Client: The target is CowN, a protein from Betaproteobacteria that helps sustain nitrogen fixation. Its sequence is: MSTPPSPCCAAQPDRYVSFKGIDCDGNARRLMDILLRLRSEDPDEQTLLKLFKERRAATTGVRCDDLLLLASFVNPVRELFERHHDQEALDLLEQLEEQCF

The binder is a nanobody, starting from: EVQLLESGGGEVQPGGSLRLSCAASGFTISDSIVSWYRQAPGKQREWVSIIDDRGTTLYAESVKGRFTISRDNAKNTLYLQMSSLRAEDTAVYYCARPALYYDGGVRRVGAEYWGQGTLVTVKP

This is the structural model for those sequences.
């Protein structure tokens, strides 16, 4: 449950890939954070952003899942980031599509 | 068990109209996020439209103003009303729903469920 023992002193300390190298929930949260900071004057983009904001802002016990929400709307989200020329967001979305969707 | 059955495709002339249906079983459409996709021969599958559980609709730019997504909760059926059809709309049309699952300790979204699709052919 705690951290694993240190590597043997005869071996390179980073011979294995971190178990945290695939973090679908964390990457979904990071992309959602980027998305929710966007502002747009386009009515269709405003509809999408409002949808995501409302589902993240639930004040009772139930929220829509970030990973499911992003996967469900992946194509409108990709089009939005393309129109805004946000390459960092597009790269993260591509990573999510390859690893988590 | 989740199942989706598309129907309503056919041949039309340019400018014509069709309504596609997607009958769902194993889940409730009005509680879900559901989409239409299409795939033309030799091309990648592309998104067409989506409706969420609250009734919010979105459309791909290529079909905006010509296609309308809707649902009939009593029949548990998703619809795509297509009008002003063009040759580039020729494709097999599919409906789809995503789902969460665990794979090797990682939470993932599963493959979209869809059936065999329904062919729409818009004559040249």
């Amino acid at each position: 449950m705690s951290t694993p023992p240190s590597p043997c002193c005869a071996a390179q300390p980073d011979r294995y890939v971190s178990f945290k190298g695939i973090d679908c929930d964390g990457n979904a949260r990071r992309l959602m954070d980027i998305l929710l900071r966007l502002r747009s004057e386009d009515p269709d983009e405003q509809t999408l952003l409002k949808l995501f904001k409302e589902r993240r802002a639930a004040t009772t016990g139930v929220r829509c899942d970030d990973l499911l929400l992003l996967a469900s709307f992946v194509n409108p989200v990709r089009e939005l980031f393309e129109r805004h020329h946000d390459q960092e967001a597009l790269d993260l979305l591509e990573q999510l599509e390859e690893q988590c969707f | 068990e989740v199942q989706l059955l598309e129907s309503g495709g056919g041949e039309v002339q340019p400018g014509g109209s069709l309504r596609l249906s997607c009958a769902a079983s194993g889940f409730t459409i009005s509680d879900s996020i559901v989409s239409w996709y299409r795939q033309a021969p030799g091309k990648q599958r592309e998104w067409v439209s989506i409706i969420d559980d609250r009734g919010t609709t979105l459309y791909a730019e290529s079909v905006k103003g010509r296609f309308t997504i809707s649902r009939d909760n009593a029949k548990n059926t998703l619809y795509l009303q297509m009008s002003s059809l063009r040759a580039e709309d020729t494709a097999v049309y599919y409906c789809a729903r995503p789902a969460l699952y665990y794979d090797g300790g990682v939470r993932r979204v599963g493959a979209e469920y869809w059936g065999q699709g329904t062919l729409v052919t818009v004559k040249p």

What is the site like?

Consultant: It is mostly helical, with a hydrophobic patch around target L68, F73 and P76 and charged residues that include D25, D44 and R55. Every effect here is judged from a predicted interface, so structures and outcomes alike are computed, not measured. Numbering is sequential along each chain, with no antibody scheme.

Client: Call the best design so far the reference. For the first trial, how does the D52→W variant bind compared with it?

Consultant: It is predicted to bind more weakly. Binder D52, in CDR2, forms a salt bridge with target R55. Tryptophan instead lies against target L51, R55, L69 and F73, and the pose shifts. The added bulk seems a poor exchange for the charge pair.

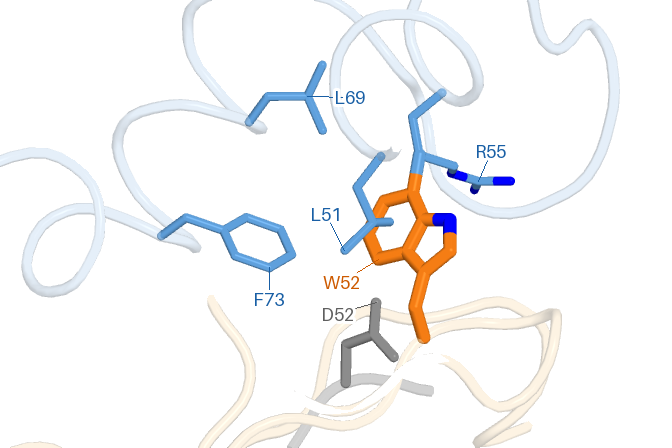
D52→W, with the old side chain in gray, the new one in orange, and target L51, R55, L69 and F73 in blue. Only one of the repeated predictions is pictured each time, with dashes for its possible hydrogen bonds; only those that persist from model to model count as bonds in the text.

Client: Could L58→Y in CDR2, with R108→I and V109→L in CDR3, give a tighter hold?

Consultant: No, the modelled hold is looser, in a different pose. Binder position 58 trades target L48, F73 and P76 for L51. Positions 108 and 109 lose their hydrogen bonds to the backbone of target Q99 and C100, and 109 leaves target L67, L68 and A71 for Y16, C100 and F101. No single mutation can be blamed.

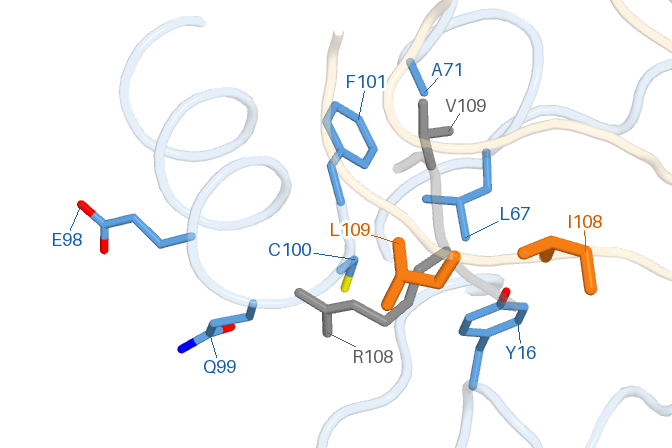
V109→L and R108→I, with target Y16, L67, A71, Q99, C100 and F101.

Client: How would you classify the effect on affinity of I33→V in CDR1 with R54→L in CDR2?

Consultant: Neutral, as predicted. Valine touches target S72 and F73 just as isoleucine does. At binder position 54, leucine still rests on target R55, but loses both a salt bridge to target E54 and the like-charge encounter with R55, which may offset each other. The reference stays.

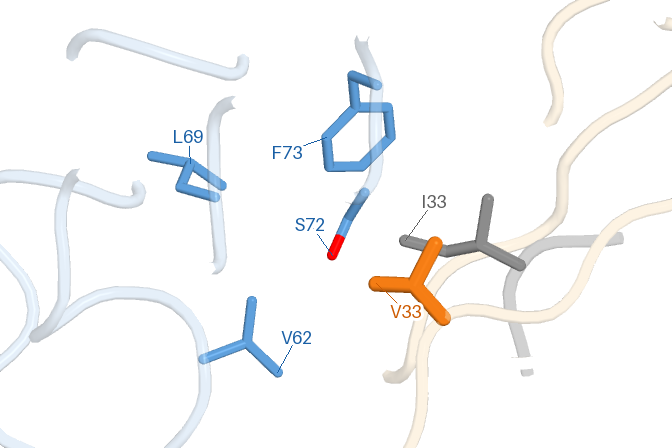
I33→V, with target V62, L69, S72 and F73.

Client: Is binding lost with R54→W and L58→D?

Consultant: Yes, computed binding declines. Tryptophan lies against target E54 and R55 without the salt bridge. Aspartate keeps target P76 but loses L48 and F73. Putting a charge on that hydrophobic patch is a plausible cost, though this trial does not isolate it.

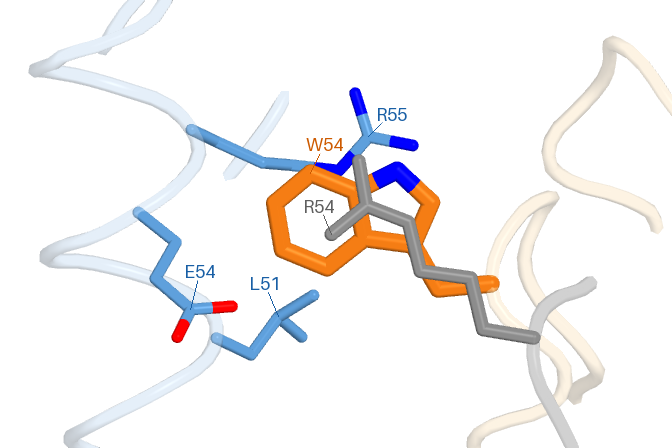
R54→W, with target L51, E54 and R55.

Client: How does a variant with S35→L, L58→R and R107→V compare with the reference?

Consultant: It is predicted to bind far more weakly. In the reference, binder S35 in CDR1 grazes target S72, binder L58 covers the hydrophobic patch, and R107 in CDR3 forms salt bridges with target D25 and D65. Valine cannot make those bridges, and arginine may suit the patch poorly, but the variant cannot be placed reliably, so its contacts are unknown.

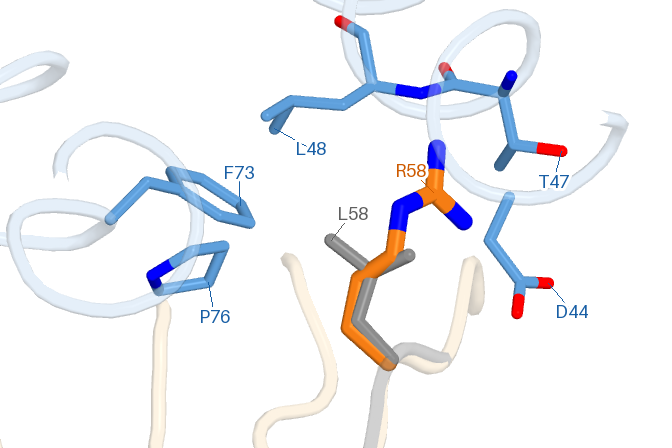
L58→R, with the variant laid onto the earlier design's pose beside target D44, T47, L48, F73 and P76.

Client: Could D52→L, R54→A and R107→A tighten the hold?

Consultant: No, a much looser hold is expected. These mutations remove the charges that pair with target R55, E54, D25 and D65. Losing several salt bridges together is a likely cause, although no trustworthy pose emerges to show what replaces them.

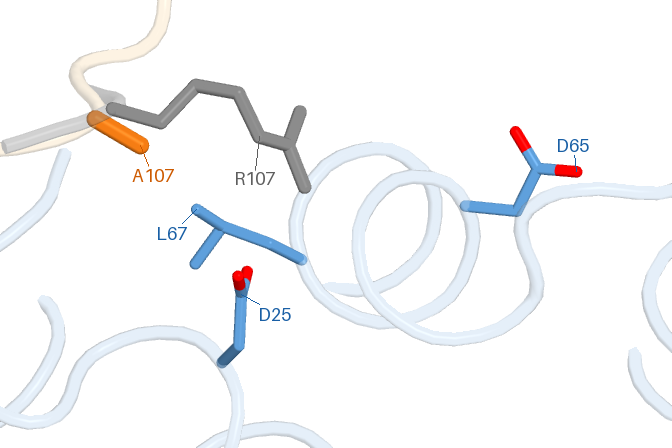
R107→A, with target D25, D65 and L67.

Client: Is the combination of R54→G, R108→K and A111→F enhancing, neutral or detrimental?

Consultant: Enhancing, in the prediction, and it becomes the reference. Glycine gives up the bridge to target E54 but removes a positive charge beside target R55. Lysine preserves the hydrogen bond to the target Q99 backbone and the contact with C100. In CDR3, phenylalanine brushes target A71 and S72, where alanine has no lasting contact. Binder L58 also gains target T47. The credit belongs to the set.

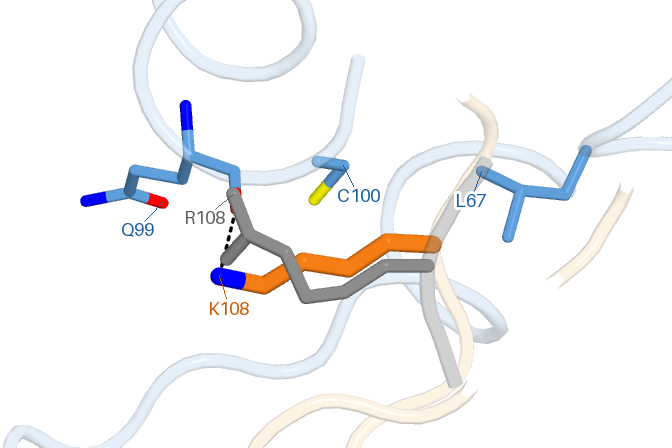
R108→K, with the old binder laid onto the new pose beside target L67, Q99 and C100.

Client: Does T57→N cost any binding?

Consultant: No, predicted binding is preserved. Binder T57, in CDR2, only skims target T47, and asparagine finds no regular partner, so this side chain seems to matter little. The mutation is not kept.

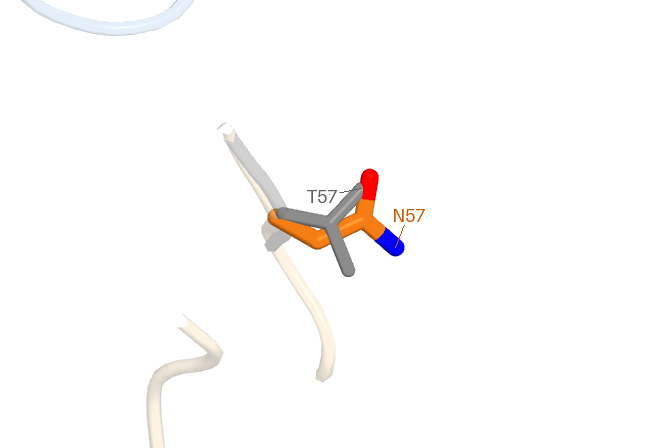
T57→N, with no target residue close enough to be drawn.

Client: Describe how the Y102→M variant binds.

Consultant: It is modelled to bind about as the reference does, and is not kept either. Neither side chain at this CDR3 position stays in contact with the target, which fits the result.

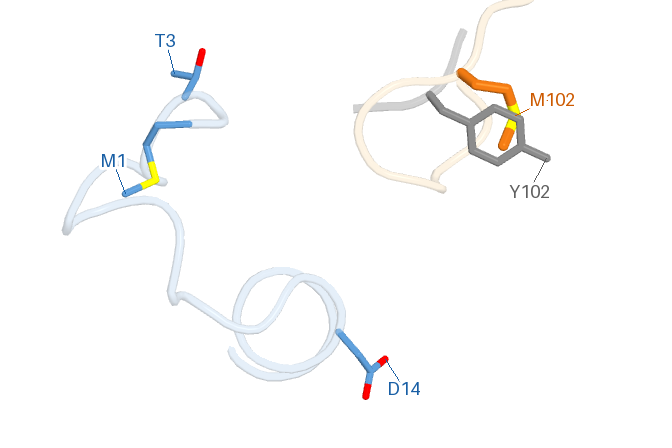
Y102→M, with target M1, T3 and D14.

Client: Might I50→L, G105→D and V109→I give a firmer grip?

Consultant: No, the computed grip is looser. In CDR2, binder position 50 keeps target F73 but loses S72. In CDR3, position 105 loses a faint touch on target D14, while 109 retains target L67, L68 and A71 and its backbone hydrogen bond to C100. Elsewhere, binder L58 loses target T47 and L48, and binder L100 loses target L68. Leucine's different branching may disturb nearby packing, but the mutations are not separated.

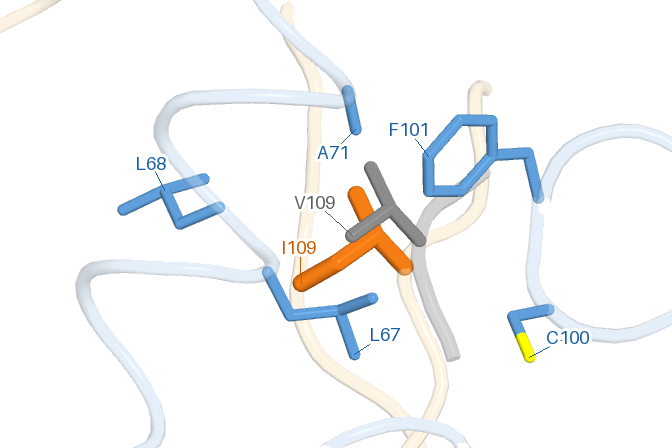
V109→I, with target L67, L68, A71, C100 and F101.

Client: How do you classify R107→Y with F111→L?

Consultant: Detrimental to predicted affinity. Binder R107 pairs with target D25 and D65 and leans on L67, whereas tyrosine lies against target P5 and R15. Leucine at 111 loses the light contact with target A71 and S72. The missing salt bridges are the likelier cause, since an uncharged ring cannot replace them.

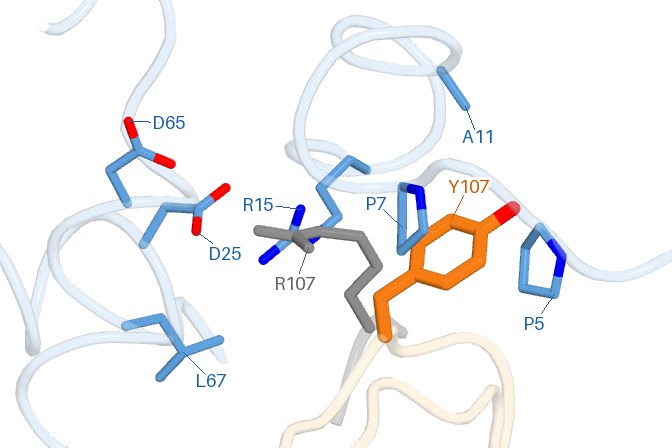
R107→Y, with target P5, R15, D25, D65 and L67.

Client: Is binding lost with L100→P and V106→T, both in CDR3?

Consultant: No, the prediction is a gain, and this becomes the reference. Proline gives up leucine's contact with target L68, and threonine keeps target C24 but drops I22. Binder L58 gains target D44, while binder R107 leaves target L67. These contacts do not explain the improvement.

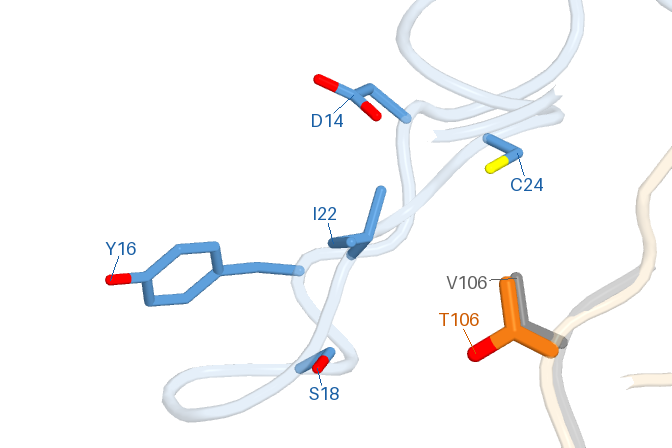
V106→T, with target D14, Y16, S18, I22 and C24.

Client: How does the P100→E variant compare with that reference?

Consultant: It is predicted to bind more tightly, and takes over as the reference. Neither residue touches the target steadily, but neighbouring binder Y101 now rests on target F101 and hydrogen-bonds to its backbone. Glutamate may let the loop settle differently. The gain comes even though binder P98 loses target S72 and binder E61 approaches the like-charged target D44.

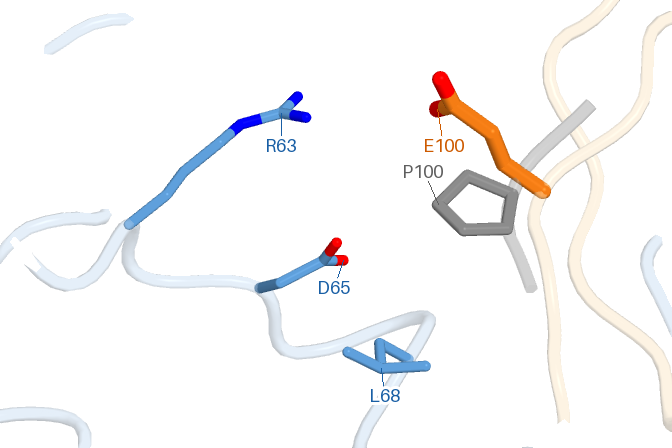
P100→E, with target R63, D65 and L68.

Client: Could I50→L with D53→E, both in CDR2, give a tighter hold?

Consultant: No, the expected hold is far looser. Glutamate keeps aspartate's salt bridge to target R55. Leucine again keeps target F73 and loses S72, while binder L58 loses target D44, T47 and L48. The repeated pattern casts suspicion on I50→L, though the longer acid may contribute.

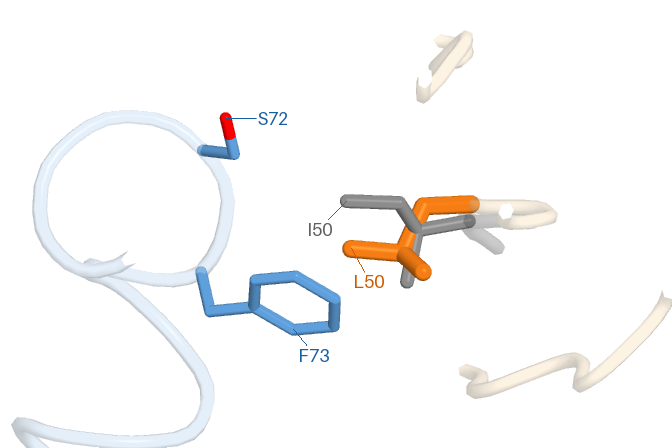
I50→L, with target S72 and F73.

Client: Classify the effect of I33→L alone.

Consultant: Strongly detrimental to computed affinity. Leucine keeps isoleucine's contacts with target S72 and F73 and adds L68, while binder F111 gains target A71. The contacts do not explain the drop. Perhaps this spot needs a beta-branched side chain, one that forks next to the backbone as isoleucine and valine do.

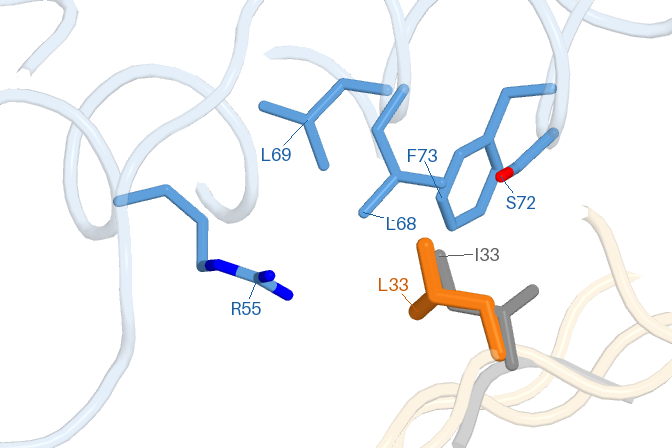
I33→L, with target R55, L68, L69, S72 and F73.

Client: Is binding lost with I33→V and G104→S?

Consultant: Yes, modelled binding declines. Valine still meets target S72 and F73, and CDR3 position 104 has no steady partner either way. Binder I50 loses target S72 as binder P98 gains it. Since I33→V appears in an earlier neutral trial, losing glycine's flexibility may matter, but the surrounding sequence differs and neither trial isolates valine.

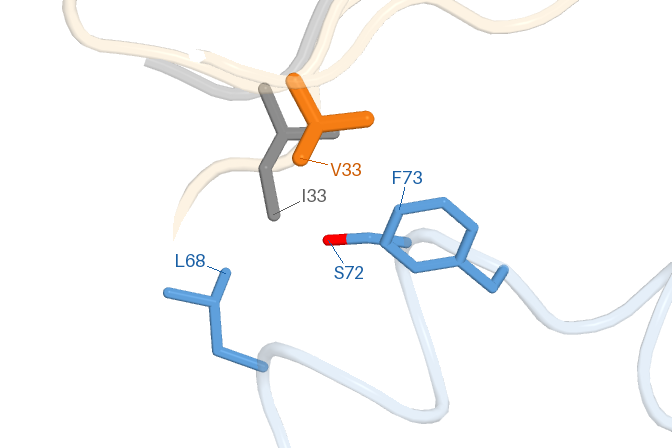
I33→V, with target L68, S72 and F73.

Client: Which design ranks best overall?

Consultant: The one from the P100→E trial, predicted to bind far better than the start. Relative to the start, it carries R54→G, L100→E, V106→T, R108→K and A111→F. Its sequence is: EVQLLESGGGEVQPGGSLRLSCAASGFTISDSIVSWYRQAPGKQREWVSIIDDGGTTLYAESVKGRFTISRDNAKNTLYLQMSSLRAEDTAVYYCARPAEYYDGGTRKVGFEYWGQGTLVTVKP

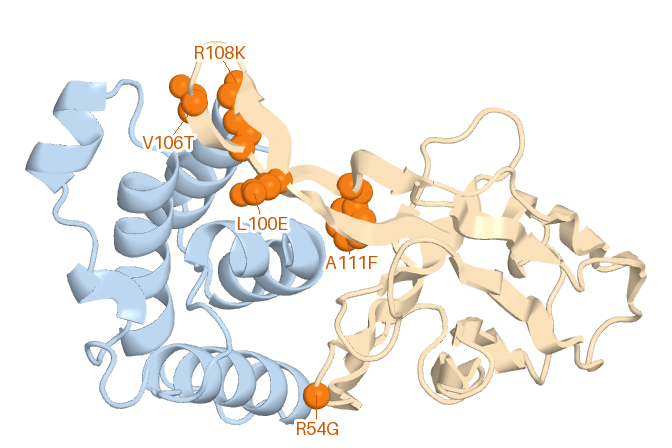
The whole final complex, with the target in pale blue, the binder in pale orange and the side chains that differ from the start as orange spheres.

Client: So what does this target want from a binder?

Consultant: The predictions favor closely fitted aliphatic side chains around target S72, F73 and P76: isoleucine at binder positions 33 and 50, and leucine at 58. Binder V109 covers target L67, L68 and A71. Complementary charges surround this packing, with binder D52 and D53 against target R55, framework K64 against target D44, and binder R107 against target D25.

In CDR3, they favor hydrogen bonds to the backbone of the target's last three residues, made by binder Y101, lysine or arginine at 108, and the backbone of V109. Glutamate is preferred to proline at binder position 100, apparently indirectly, while 54 needs no charge, and 57 and 102 tolerate the mutations tried.

The clearest things to avoid are tryptophan at binder position 52 and leucine at 33. Combined mutations also argue, less directly, against a charge at 58, leucine at 50 and removing arginine at 107. On this target, even a conservative swap that adds contacts can weaken predicted binding.